# Nanobody variants against an Alteromonadaceae histidine kinase domain protein

The target is a signal transduction histidine kinase dimerisation/phosphoacceptor domain-containing protein from Alteromonadaceae.

Target sequence: MTDEKLAVIAKWVHDARKPLNRISMQAELVKMALNGDIPVEKAQEALDKIIVSTKDCSHALTEMMDELASGTAE

Starting nanobody (VHH), numbered sequentially along the chain like the target: QVQLVETGGGLVQPGGSLRLSCAASGFTIEDNLNGWARQVPGKGLEWVSYIDLDGDTWYQDSVKGRFTISRDNAKSTVYLQMNSLKPEDTAVYYCATLVWSDEAGRYVPSWGQGTQVTVSS

Predicted starting complex, target first:
Amino acid sequence: MTDEKLAVIAKWVHDARKPLNRISMQAELVKMALNGDIPVEKAQEALDKIIVSTKDCSHALTEMMDELASGTAE
Amino acid sequence: QVQLVETGGGLVQPGGSLRLSCAASGFTIEDNLNGWARQVPGKGLEWVSYIDLDGDTWYQDSVKGRFTISRDNAKSTVYLQMNSLKPEDTAVYYCATLVWSDEAGRYVPSWGQGTQVTVSS
Repeated sequence: MTDEKLAVIAKWVHDARKPLNRISMQAELVKMALNGDIPVEKAQEALDKIIVSTKDCSHALTEMMDELASGTAE
Repeated sequence: QVQLVETGGGLVQPGGSLRLSCAASGFTIEDNLNGWARQVPGKGLEWVSYIDLDGDTWYQDSVKGRFTISRDNAKSTVYLQMNSLKPEDTAVYYCATLVWSDEAGRYVPSWGQGTQVTVSS
């Protein structure tokens, strides 16, 4: 695999990981709320943000496919 | 290697103010959940406040309206402004952030060394 192809793959992985990291952090807030460390209302807010983050991940993947389809990567 | 260093603690009279600072390195603070917890003498550790990736904040009821969490991303620093301090606010205050742990397969808290806040006449 060439260095140029690795750089493209690395960017794609990075852009998809941002919303995944948000999901993981918001899931830890849900666990804290279930433990009674923070109010249960924060679990609902965190779940809502998780749902938004899944949509962001889907969008990021679509943008990567569009860039690859329209690019002239060698 | 996440590093968190708290400063700004001290002795203050009831009704006074302090601003705690948490200098962070080894990660990007705006990409992480950051917060403050405190250890009250003779009691367990309790969360005081956090600020998430979107800038949304939470405060425990006993400090709401008196404490304000903020961050300065350019300085990699998280702040806790504490106003109208009461004797029950006396504690060691710890800066905390959630960091990814490959070993645990999840985000886990990372803590600073703590700074003492004493509210007394």

All structures and outcomes here come from prediction, and none from measurement.

## 1. D54→H

The CDR2 mutation D54→H is disfavored by the calculation. In the starting design, D54 forms salt bridges with target R22 and K49. The histidine variant cannot be placed reliably on the target, plausibly because a mostly neutral ring cannot replace a carboxylate between these basic residues. The starting design remains the current lead.

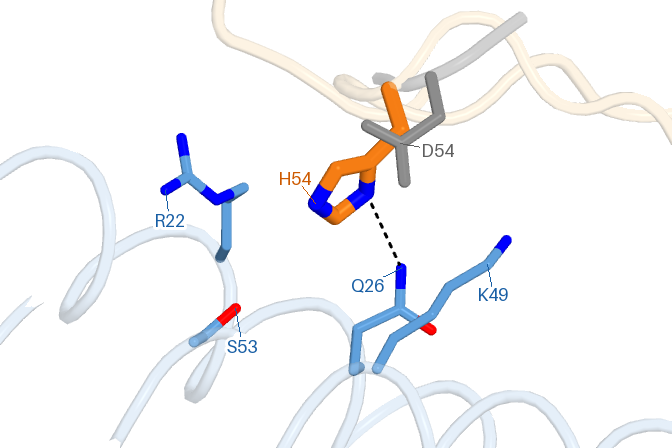
D54→H with target R22, Q26, K49 and S53, showing the old side chain in gray, the new one in orange and target residues in blue. Dashes in these pictures mark polar contacts in a single prediction; the text goes by what most predictions agree on, which may be fewer bonds.

## 2. T57→S

The calculation is indifferent to T57→S in CDR2. Threonine and serine both only graze target K42, so the lost methyl group seems to matter little. New packing appears elsewhere, from binder N32 to target M25 and from binder L98 and Y107 to target E28, but brings no overall gain. T57 stays.

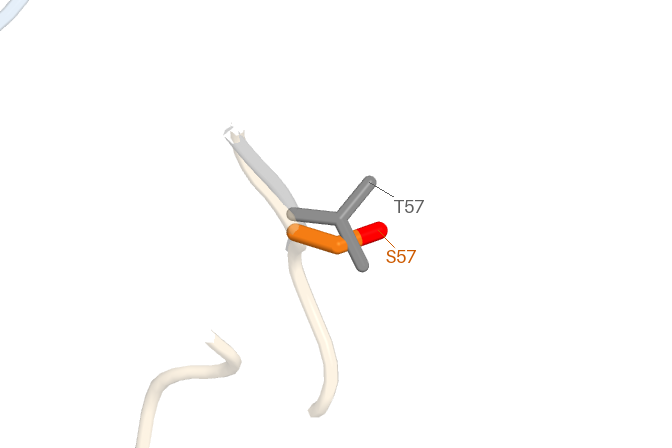
T57→S, with no target residue near enough to be drawn.

## 3. Y50→R

Y50→R, also in CDR2, is disfavored. The tyrosine lies against target L29 and I38, while the arginine variant has no dependable binding geometry. A flexible, charged side chain probably covers these hydrophobic residues less well than an aromatic ring. Y50 is retained.

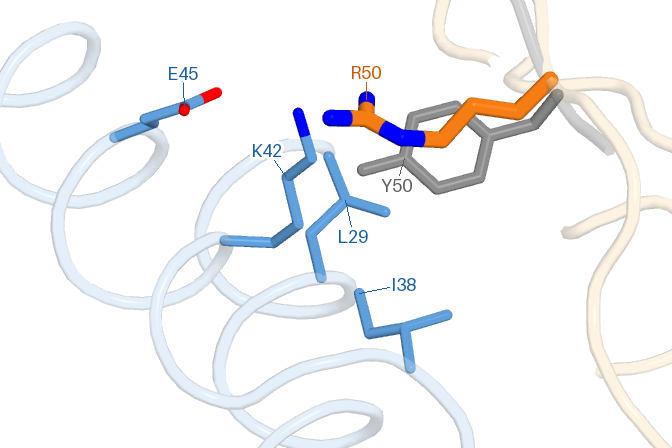
Y50→R with target L29, I38, K42 and E45.

## 4. N32→L

With N32→L in CDR1, the prediction is essentially unchanged. Leucine packs against target M25, which asparagine only brushes. The pairing is chemically reasonable, but the added contact yields no evident advantage, and the mutation is not carried forward.

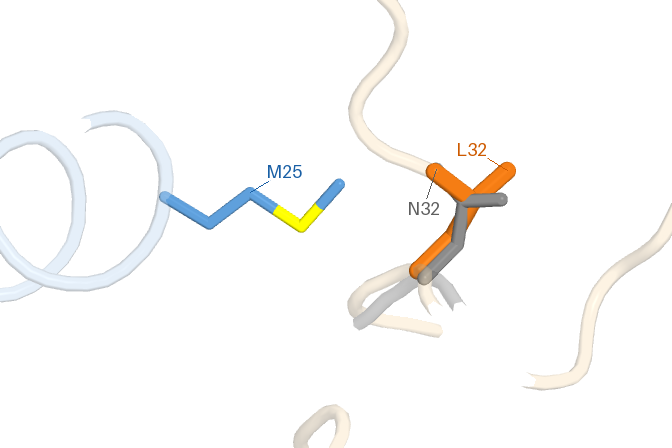
N32→L beside target M25.

## 5. D54→N and W58→E

The calculation disfavors the CDR2 pair D54→N and W58→E. In the current lead, D54 pairs with target R22 and K49, and W58 covers target I38, P39 and K42. The variant gives up both a negative charge and a broad aromatic surface, and its placement is uncertain. Either loss could be responsible, and neither mutation is kept.

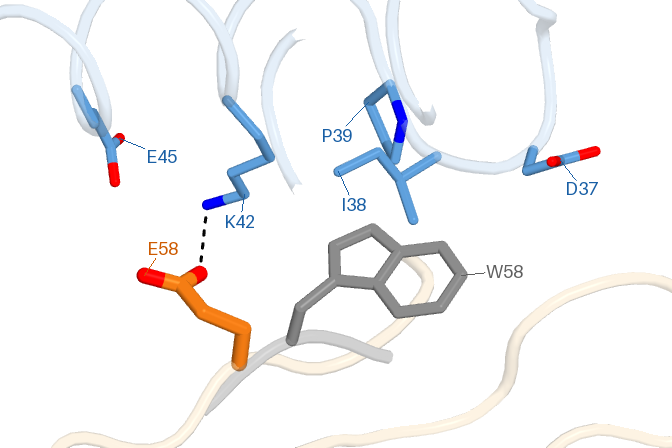
W58→E with target D37, I38, P39, K42 and E45.

## 6. Y50→H and W58→F

Combining Y50→H and W58→F in CDR2 is disfavored by the calculation. The original rings together cover target L29, I38, P39 and K42. Both replacements are aromatic but smaller, and no trustworthy complex emerges. Ring size may matter on this patch, though the two effects cannot be separated. The current lead stands.

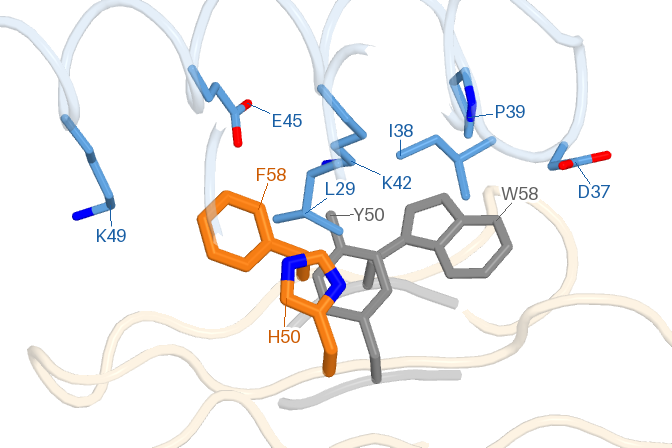
Y50→H and W58→F with target L29, D37, I38, P39, K42, E45 and K49.

## 7. W100→Y

The CDR3 mutation W100→Y is neither favored nor disfavored. Tryptophan makes only marginal contact with target S24, and tyrosine has no consistent partner on the target, suggesting a peripheral position. Binder N32 gains packing against target M25, again without net benefit. W100 stays.

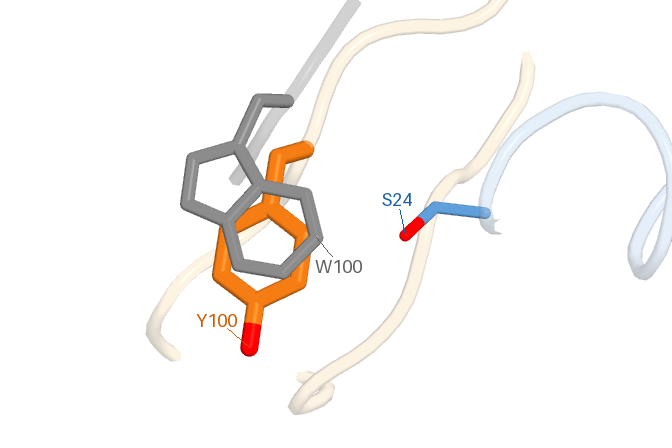
W100→Y beside target S24.

## 8. N32→F

N32→F in CDR1 leaves the calculated outcome about the same. Despite its bulk, phenylalanine only skims target M25, as asparagine does. Together with the leucine variant, this suggests that the position tolerates hydrophobic side chains without rewarding them. The current lead is unchanged.

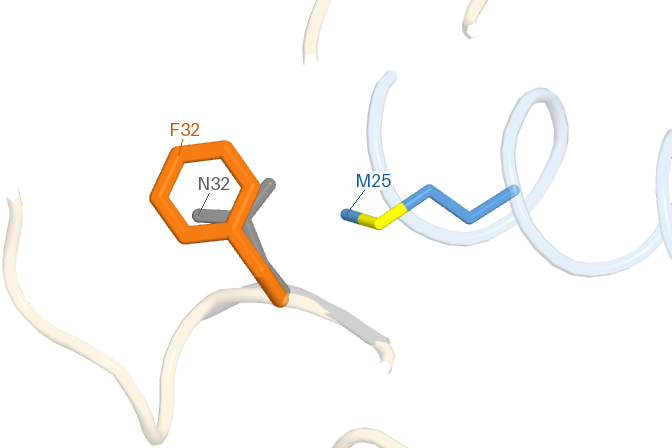
N32→F beside target M25.

## 9. L53→D

L53→D in CDR2 is favored by the calculation. Leucine packs against target R22 and M25. Aspartate keeps the M25 contact and forms a salt bridge with R22, so the gain probably comes from pairing with the arginine's charge while still meeting the methionine. This variant becomes the current lead.

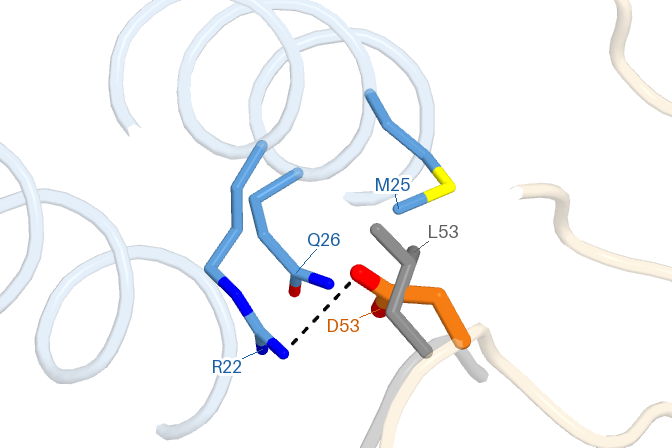
L53→D with target R22, M25 and Q26.

## 10. L33→P and D56→Y

The calculation strongly disfavors L33→P in CDR1 together with D56→Y in CDR2. In the current lead, L33 rests on target L29 and D56 forms a salt bridge with target K49. The variant's position on the target is unresolved. Proline may distort CDR1 and tyrosine lacks the charge to pair with lysine, but the share of each is unknown. Both are dropped.

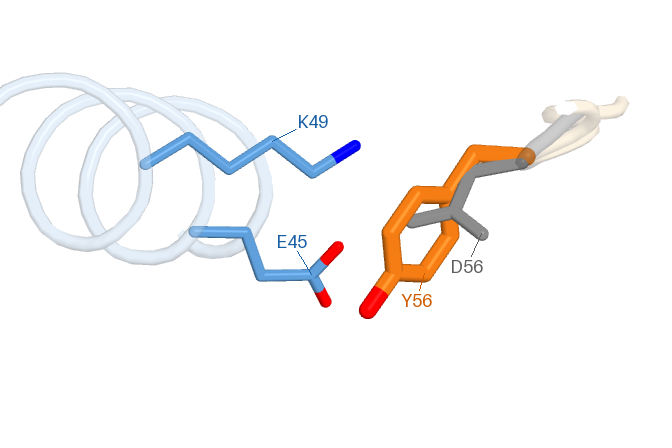
D56→Y with target E45 and K49, the variant being overlaid on the earlier design's pose.

## 11. L33→E

On its own, the CDR1 mutation L33→E is strongly disfavored. It replaces the leucine that meets target L29, and no reliable complex is predicted. Although acids suit nearby CDR2, a carboxylate here would probably lose its surrounding water against a nonpolar partner. L33 is retained.

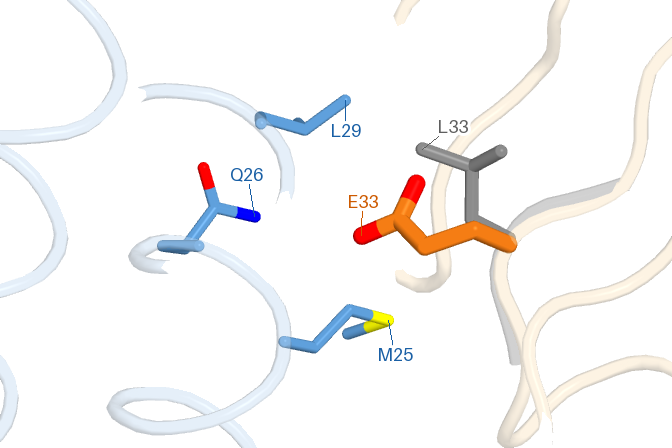
L33→E with target M25, Q26 and L29, superimposed on the earlier design's pose.

## 12. L33→R

L33→R is also disfavored by a wide margin. With arginine replacing the leucine opposite target L29, the nanobody has no well-defined placement. The poor result with either charge suggests a need for nonpolar packing at this site. The current lead keeps L33.

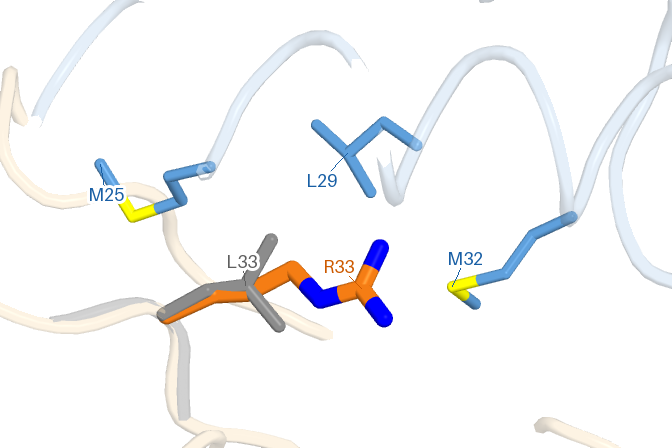
L33→R with target M25, L29 and M32, laid over the earlier design's pose.

## 13. D56→Q

The calculation disfavors D56→Q in CDR2. Aspartate forms a salt bridge with target K49, whereas the glutamine variant's contacts cannot be assigned with confidence. An amide can form hydrogen bonds but carries no charge, so this single mutation points to the value of the ion pair. D56 stays.

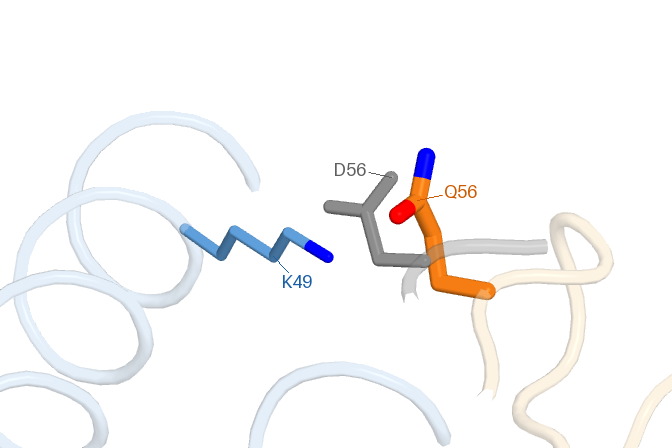
D56→Q beside target K49.

## 14. L33→Y

Changing CDR1 by L33→Y is heavily disfavored. Tyrosine offers a hydrophobic ring in place of the leucine against target L29, yet no convincing complex results. Avoiding charge therefore appears insufficient, and the site probably also requires something close to leucine's size and shape. The mutation is discarded.

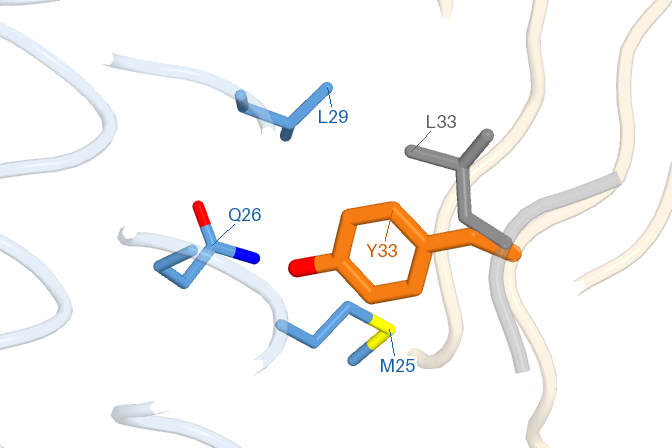
L33→Y with target M25, Q26 and L29, shown on the earlier design's pose.

## 15. D52→F and D53→I

The CDR2 pair D52→F and D53→I is disfavored by the calculation. In the current lead, D52 pairs with target K49, while D53 pairs with target R22 and packs against M25. The variant's binding mode is uncertain. Removing both acids plausibly spoils the match to this basic surface, although neither change is isolated here. Both aspartates stay.

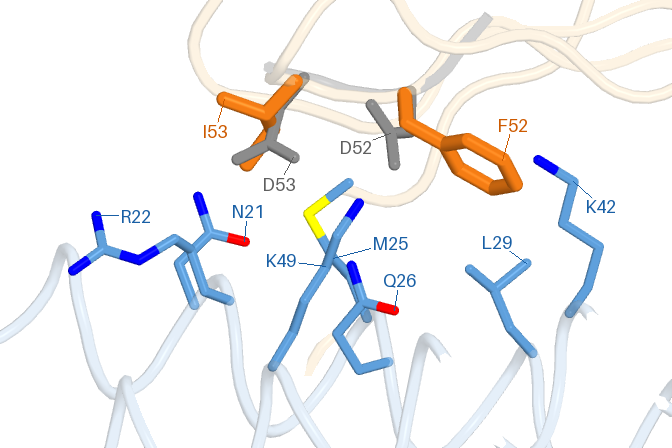
D52→F and D53→I with target N21, R22, M25, Q26, L29, K42 and K49.

## 16. D54→E

The calculation favors D54→E in CDR2. Glutamate preserves the salt bridges to target R22 and K49 and adds packing against R22, presumably through its extra methylene. Alongside the histidine and asparagine variants, this suggests that the position needs a negative charge and benefits from longer reach. The variant, carrying D53 and E54, becomes the current lead.

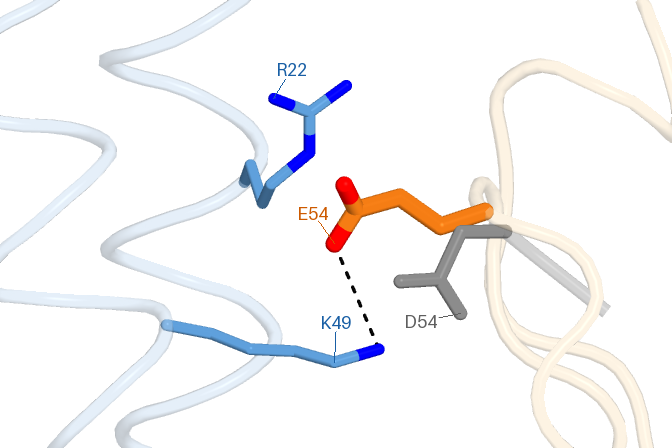
D54→E with target R22 and K49.

## 17. N32→H and Y107→H

Together, N32→H in CDR1 and Y107→H in CDR3 are favored. Binder H32 makes only slight contact with target M25, like the asparagine before it. Y107 hydrogen bonds to target N21 and packs against S24 and M25, whereas H107 packs against N21, S24 and M25 and hydrogen bonds to S24. The smaller polar ring may fit this helix surface better, but neither mutation is tested alone, so the gain belongs to the pair. Both are carried forward.

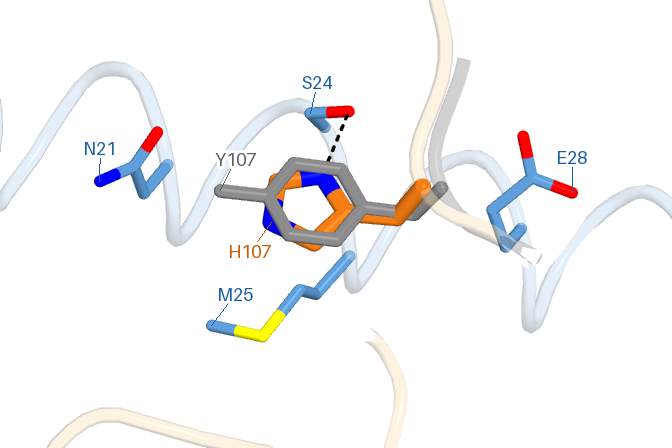
Y107→H with target N21, S24, M25 and E28.

## Final design and what the target favors

The best design overall carries N32→H, L53→D, D54→E and Y107→H. The calculation strongly favors it over the starting nanobody, and its predicted interface is moderately confident.

Final sequence: QVQLVETGGGLVQPGGSLRLSCAASGFTIEDHLNGWARQVPGKGLEWVSYIDDEGDTWYQDSVKGRFTISRDNAKSTVYLQMNSLKPEDTAVYYCATLVWSDEAGRHVPSWGQGTQVTVSS

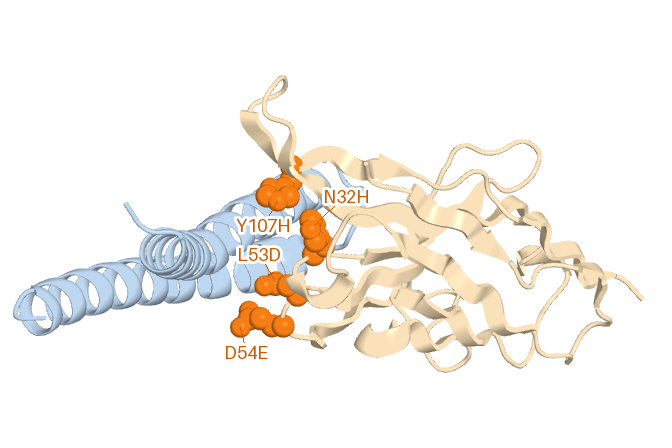
The final complex, with the target in pale blue, the binder in pale orange and side chains that differ from the start as orange spheres.

The predictions favor an acidic CDR2 facing target R22 and K49. Binder D52 and D56 pair with K49, D53 pairs with R22, and E54 spans both basic residues. D52 also hydrogen bonds to target Q26.

Beside these charges, the predictions favor well-fitted hydrophobic packing. Binder L33 and Y50 meet target L29, and W58 covers target I38, P39 and K42. In CDR3, H107 offers a small polar ring to target N21, S24 and M25. Further modelled contacts, untested by mutation, join binder framework W47 to target M32, binder L98 to target M25, and binder R106 to target E28 through a salt bridge that lies near the like-charged target K31.

Binder positions 32, 57 and 100 appear tolerant of the substitutions tried. The predictions argue against removing the CDR2 acids, putting arginine at position 50, or shrinking the rings at 50 and 58 together. They weigh most heavily against replacing L33 with a charged or bulky aromatic side chain.